Designing a minibinder for the UPF0102 protein EOI86_13195

The target, UPF0102 protein EOI86_13195 from Alphaproteobacteria: MSDTRKQAERRGRWAETFAFLYLVAKGYRPVARRLKTPVGELDLVMRRGEILAVVEVKARPSLDLAAEAISPRQWQRLMRAVEWLTAGRPALARLAIRFDAVLVSGVSIRHVKDAWRP

The starting binder, 93 residues long: MRFVERSDEDLRMLRELLREFIEEVRRARDAEAAYRAFAKLYRAVARYARSSPSPFAYELLRDIKEGFEYLKEQAPPEIFREFIRKVEELLEE

Structure prediction before any mutation:
């Protein structure tokens, strides 16, 4: 009853907001938020130094639930999406792409660098 | 499509405010300390939004406000009741 579709949307929006703020505080520069591409949606794209981090945000009632693995198919979709983003953008195309996850439950947050390697 | 384009100075200022906010909330032992951290962050972003209006600044203010409403509804720990009251007063301005 308390965990409706609307509540899940709000949890997800908060998780993405918190992940964004958290990564900015860690020194990441924002590149894109909630970016729709022809081949998929990118939650967060952040930059730090020569790394372009493609960040998938997972929101759950607890961090134990948030640790569920993101499927290889989803990661491959994100890879195609970031390749679309960097096409024709030399400043981004020269960066090393890293796929990260950020797990959020309320005010608990865990940043998993290099969560997937193609 | 939501590309984020911010000047280096804007990002440095926001980063410092966020770093301070996270440290203060992590160390908060009572609602007053948590409120001071939230109020500092919210007022700084609001001031930035007024002096340098942009969709990014207003979206950030909206996201912070909506995030508070969500956390409030999650039956927060007793120690944050006073914090919640104070944030509500701030947001009514």
């Amino acid at each position: 009853m308390s965990d409706t579709r609307k509540q899940a949307e709000r949890r997800g929006r908060w998780a993405e907001t918190f992940a964004f703020l958290y990564l900015v505080a860690k020194g990441y520069r924002p590149v894109a938020r909630r970016l729709k591409t022809p081949v998929g949606e990118l939650d967060l794209v952040m930059r730090r130094g020569e790394i372009l981090a493609v960040v998938e945000v997972k929101a759950r009632p607890s961090l134990d639930l948030a640790a569920e693995a993101i499927s290889p198919r989803q990661w491959q979709r994100l890879m195609r999406a970031v390749e679309w983003l960097t096409a024709g953008r030399p400043a981004l195309a020269r960066l090393a792409i890293r796929f990260d996850a950020v797990l959020v439950s309320g005010v608990s947050i865990r940043h998993v660098k290099d969560a997937w390697r193609p | 499509m939501r590309f984020v384009e911010r000047s280096d100075e804007d990002l440095r200022m926001l980063r410092e405010l966020l770093r301070e906010f996270i440290e203060e909330v992590r160390r908060a032992r009572d609602a007053e300390a948590a409120y001071r951290a939230f109020a500092k962050l919210y007022r700084a972003v609001a001031r930035y939004a007024r002096s340098s209006p942009s969709p990014f600044a207003y979206e950030l203010l909206r996201d912070i406000k909506e995030g508070f409403e969500y956390l409030k509804e999650q039956a927060p720990p007793e120690i944050f009741r006073e914090f919640i009251r104070k944030v509500e007063e701030l947001l009514e301005e």

The site follows a target helix from the basic R10, R11 and R13 across a largely hydrophobic face that includes W14, F18, F20, L21, Y22, V24 and A25. It continues through a turn at G27 into a stretch bearing R29, P30, V31, R33 and R34. All structures and binding changes here are computed, not measured in the lab. Each variant is built on and compared with the current lead, initially the starting binder.

Problem: Would I22F+G67A hurt the binder's predicted grip on the target?

Solution: No, predicted binding improves, and this becomes the current lead. Position 22 trades contact with target Y22 for A25. A67 rests against target W14, which glycine only grazed, so its methyl group may fill a small gap.

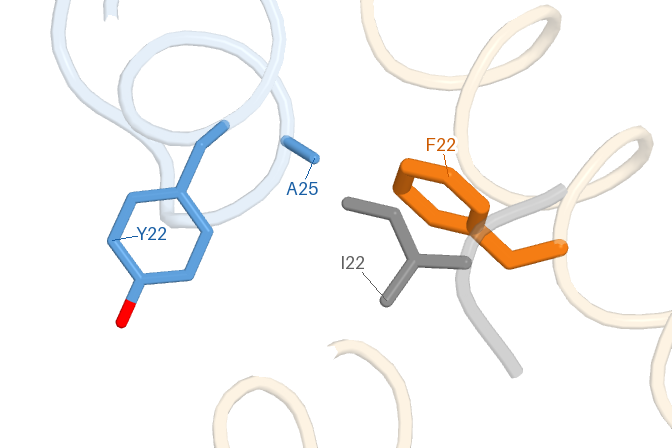
I22F near target Y22 and A25, with the old side chain gray, the new one orange and target residues blue. In every panel, a dashed line is a polar contact in that particular model; a bond that most other predictions lack is treated as absent in the text.

Problem: L11F+V25I and the current lead are predicted to bind about equally. True or false?

Solution: False; the variant is predicted to bind better and is carried forward. F11 keeps leucine's contacts with target R29 and P30 and adds G27 and Y28, suggesting that a flat ring covers this turn more fully. Position 25 has no lasting target contact before or after.

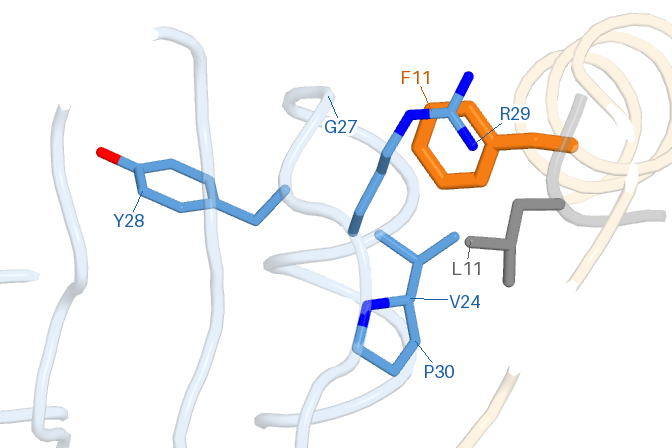
L11F with target V24, G27, Y28, R29 and P30.

Problem: Is E69R+E73I worth synthesizing for tighter binding?

Solution: No, it is predicted to bind far worse. Binder E73 loses its salt bridge to target R10, and R69 finds no steady partner. Bridges from binder D63 and E66 also disappear. Removing two acids and adding a base probably suits this arginine-rich region poorly.

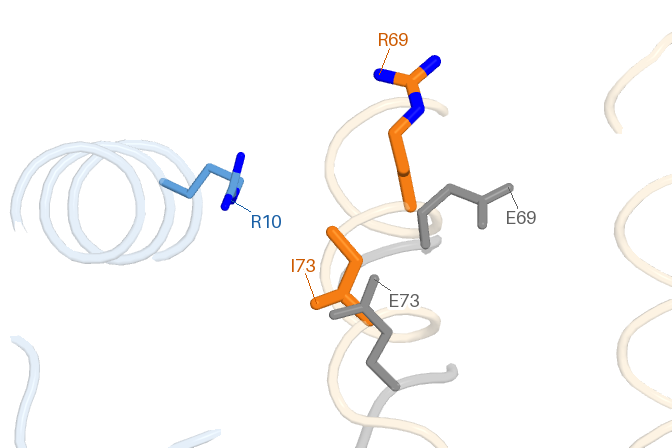
E69R+E73I near target R10.

Problem: Would I64M+E66Q loosen the modelled hold on the target?

Solution: Yes, binding is expected to weaken. M64 only brushes target T17 and L21, whereas isoleucine packed against L21. Neutral Q66 cannot keep the salt bridge to target R13. Either loss could be responsible.

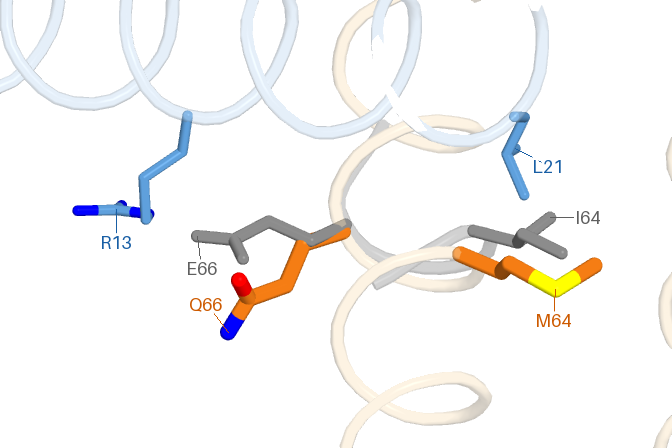
I64M+E66Q with target R13 and L21.

Problem: True or false: V4T+F22W leaves predicted binding about the same.

Solution: False; modelled binding is far worse. T4 gives up contact with target P30. In the current lead, F22 nestles among target F18, L21, Y22 and A25, while W22 reaches only Y22 and I109, perhaps because it is too large for that space.

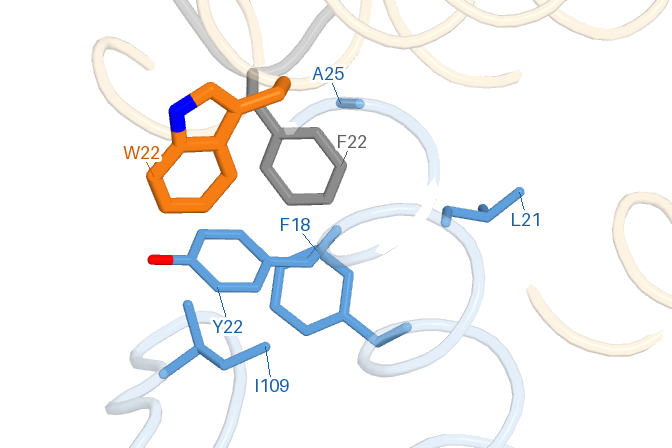
F22W with target F18, L21, Y22, A25 and I109.

Problem: If tighter binding is the goal, is D63A+I79R worth making?

Solution: Likely yes; predicted binding improves, and it becomes the current lead. A63 exchanges salt bridges to target R33 and R34 for packing against F20, while position 79 stays off the interface. The binder shifts, bringing its I25 onto target V107 and its F56 onto target V24 and P30. This hydrophobic packing may outweigh the lost charge pairs.

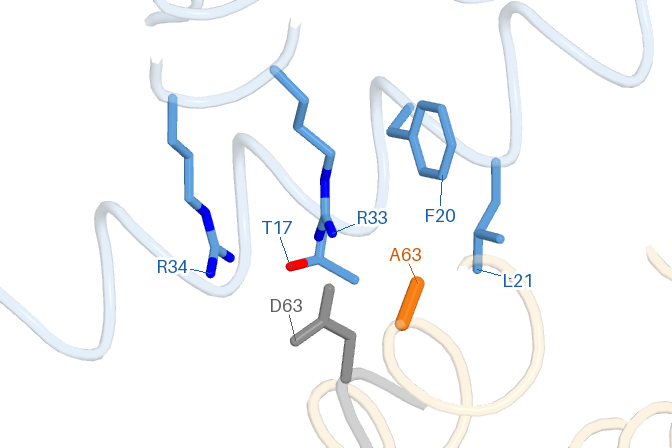
D63A with target T17, F20, L21, R33 and R34.

Problem: Would A67W+E73Y harm predicted binding?

Solution: Yes, the predicted loss is large. W67 adds target F18 and L21 to its W14 contact, but Y73 forfeits the salt bridge to target R10. The binder's first helix also loses contacts with target F18 and A25, so the bulky tryptophan may be crowding it away.

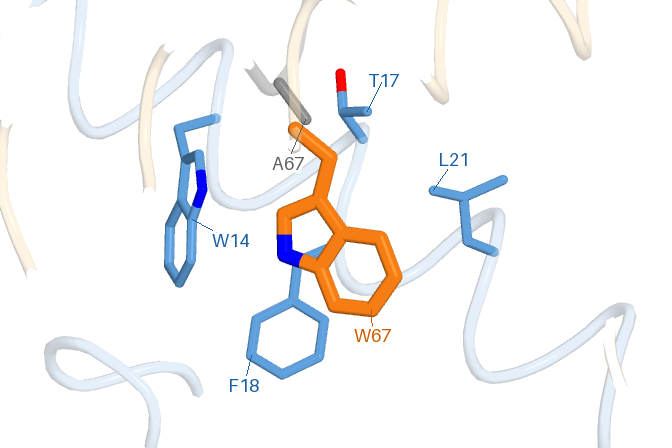
A67W with target W14, T17, F18 and L21.

Problem: R6I+F56L should bind about as well as the current lead. True or false?

Solution: False; it is predicted to bind better and takes over as the current lead. Unlike the arginine, I6 engages the target, packing against P30 and making a backbone hydrogen bond to R29. L56 keeps target P30 but releases V24. Better anchoring of the binder's opening loop is a plausible reason.

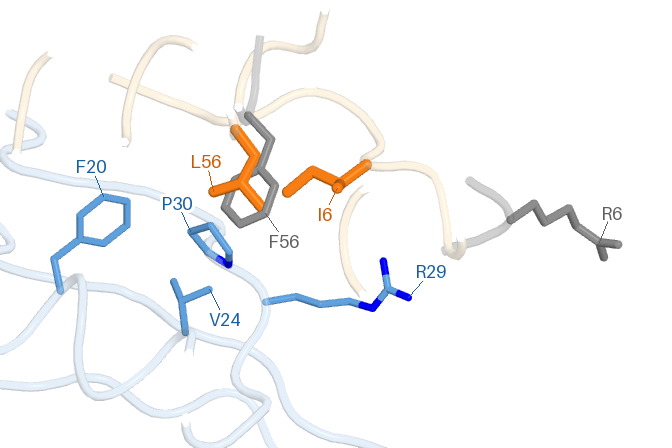
R6I+F56L with target F20, V24, R29 and P30.

Problem: Does R27G+E59A merit synthesis in pursuit of tighter binding?

Solution: Probably not; computed binding looks unchanged. Binder position 27 lies outside the interface. A59 still touches target F20 but loses the salt bridge to R33, which suggests that this bridge is dispensable. The current lead stays.

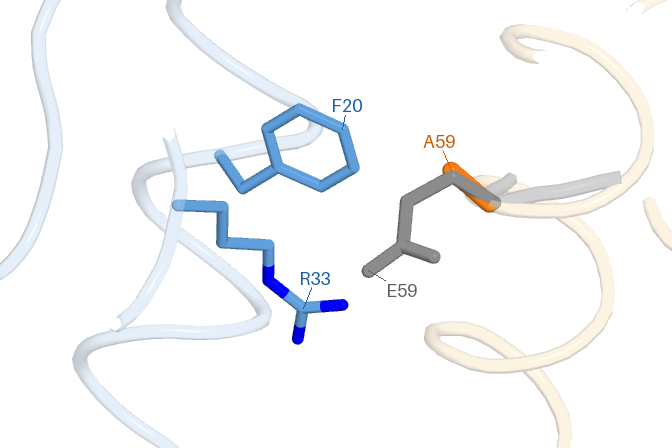
E59A with target F20 and R33.

Problem: Would D30S+A39L weaken the predicted grip?

Solution: No, binding is expected to hold steady. Neither position makes a lasting target contact with either side chain, which fits the result. The replacements are not kept.

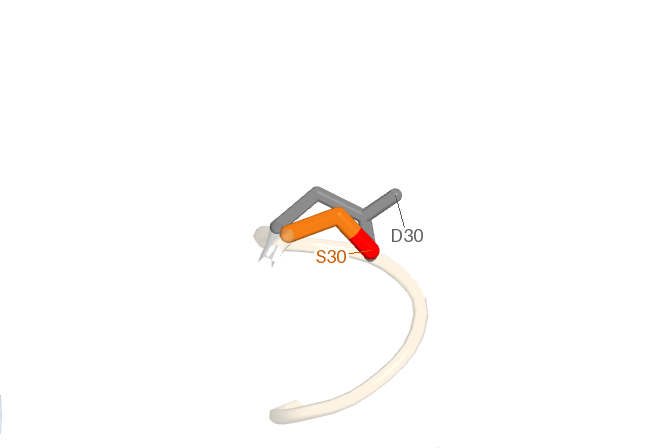
D30S, with no target residue near enough to draw.

Problem: True or false: F11Y+E66R matches the current lead in predicted affinity.

Solution: False; predicted affinity falls sharply. Y11 gains hydrogen bonds to the backbone of target G27 and Y28. However, binder E66 had paired with target R13, R33 and R34 and hydrogen-bonded to T17, and R66 instead puts a positive charge beside R13. The charge reversal is the likelier cause.

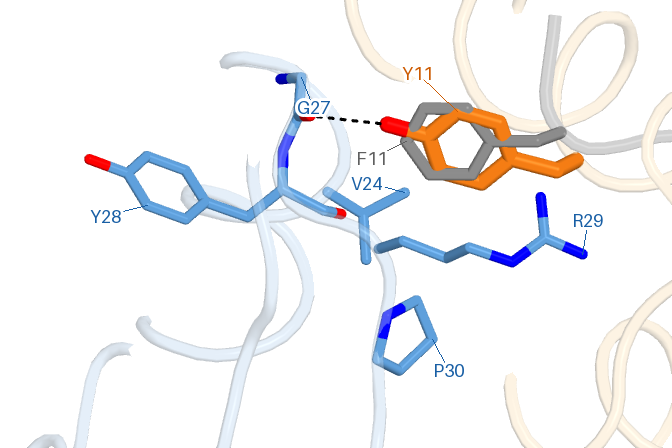
F11Y with target V24, G27, Y28, R29 and P30.

Problem: Is M1V+D8N worth making to tighten binding?

Solution: Probably not; predicted binding is about the same, so the current lead stands. V1 preserves the hydrogen bond to target R33, which runs between backbones and needs no particular side chain. N8 turns the salt bridge with target R29 into a hydrogen bond, apparently an adequate substitute.

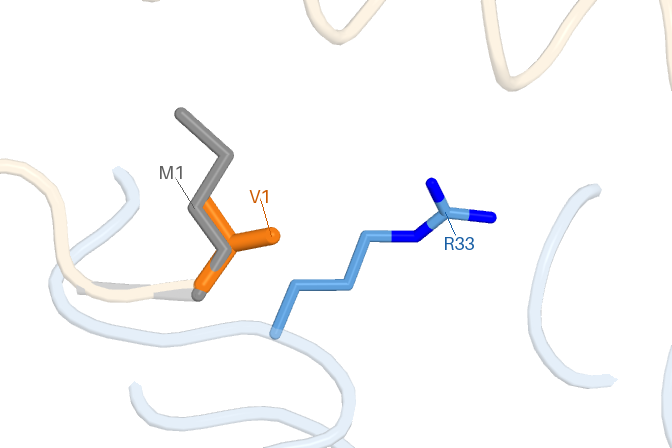
M1V beside target R33.

Problem: Would F11K+L60Y hurt modelled binding?

Solution: Yes, the prediction is far worse. Binder F11 had covered target G27, Y28 and R29, and binder L60 had rested on target F20. The variant cannot be placed reliably on the target, so no new contacts explain the result, though lysine near target R29 could be repelled.

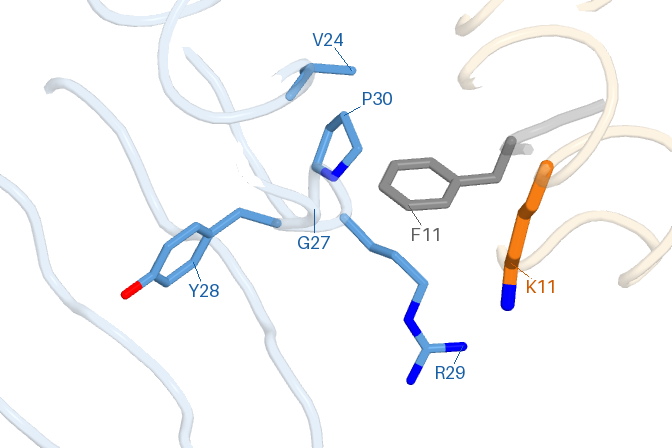
F11K with target V24, G27, Y28, R29 and P30.

Problem: R2H+F11D and the current lead have similar predicted affinity. True or false?

Solution: False; the variant is predicted to bind worse. Binder R2 had lain against target L35, L85 and R89, whereas H2 merely skims the surface. D11 makes no steady contact despite nearby target R29, suggesting that this position needs packing more than an opposite charge.

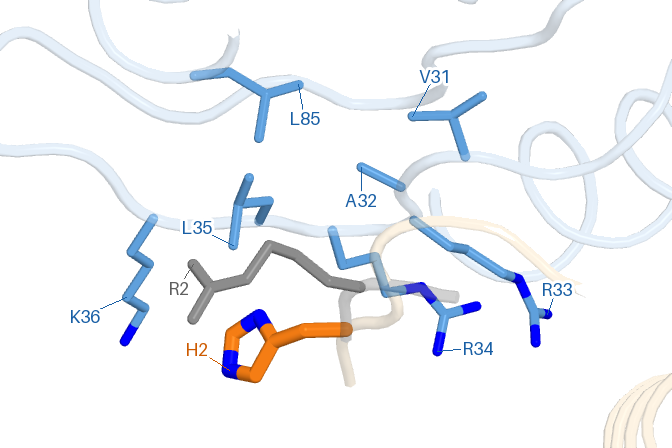
R2H with target residues including R33, R34, L35 and L85.

Problem: Would synthesizing F3L+R15V be worthwhile for a tighter hold?

Solution: No, it is expected to bind far worse. Binder F3 had packed against target F20, P30, V31 and A32, with a backbone hydrogen bond to V31; L3 makes only glancing contacts. V15 touches target V24 but cannot replace arginine's hydrogen bonds to the backbone of target A25 and K26.

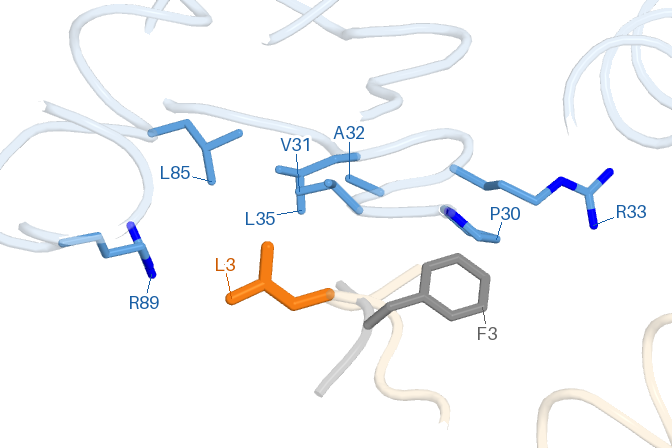
F3L with target residues including P30, V31, A32 and L35.

Problem: Would L18M+E73K reduce predicted affinity?

Solution: Yes, modelled binding weakens. M18 meets the same target residues as leucine, L21, V24 and A25, although other binder contacts with target F18 and V107 are lost. K73 breaks the salt bridge to target R10, which may be the larger cost.

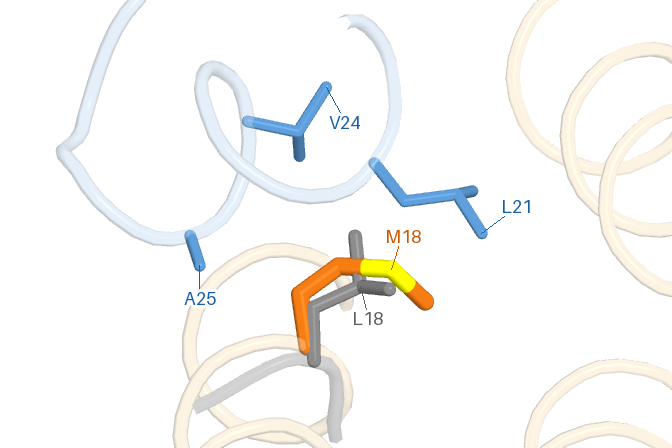
L18M with target L21, V24 and A25.

Problem: True or false: F3W+F22H is expected to bind about as well as the current lead.

Solution: False; computed binding is far worse. W3 stays against target P30, V31 and A32 but loses F20 and the backbone bond to V31. The more polar H22 retains only target Y22, leaving F18, L21 and A25. An aromatic ring alone seems insufficient at one or both positions.

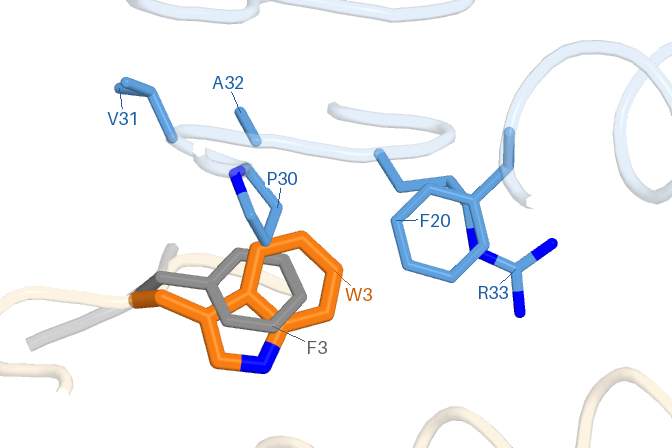
F3W with target F20, P30, V31, A32 and R33.

The best design carries R6I+L11F+I22F+V25I+F56L+D63A+G67A+I79R. It has a confidently modelled interface and is predicted to bind far better than the starting binder.

Its sequence: MRFVEISDEDFRMLRELLREFFEEIRRARDAEAAYRAFAKLYRAVARYARSSPSPLAYELLRAIKEAFEYLKEQAPPERFREFIRKVEELLEE

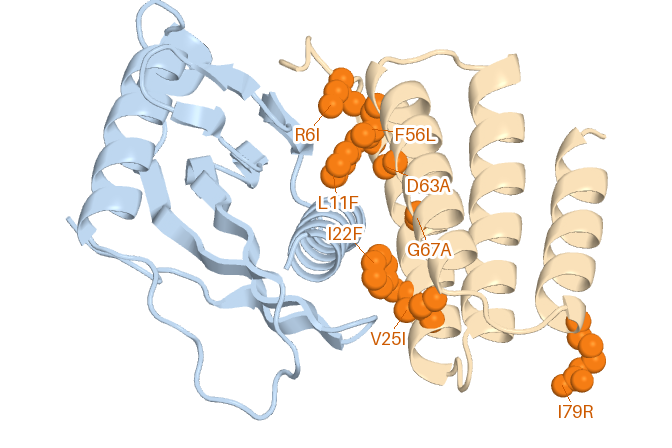
The final complex, with the target pale blue, the binder pale orange and side chains changed from the start as orange spheres.

Because replacements come in pairs, preferences at single positions are inferences. The predictions favor phenylalanine at binder positions 3, 11 and 22, covering the target's strand, turn and hydrophobic helix face respectively. They also favor isoleucine at 6 against target P30, arginine at 15 to reach the target backbone, and small alanines at 63 and 67 against target F20 and W14.

Charge appears to matter selectively. Every variant that removes binder E66 or E73, both partners of target arginines, is predicted to bind worse, whereas the acids at binder positions 8, 59 and 63 look expendable. The predictions therefore favor keeping those two glutamates and avoiding neutral or positive residues in their place, charged residues at 11, and tryptophan at 3, 22 or 67.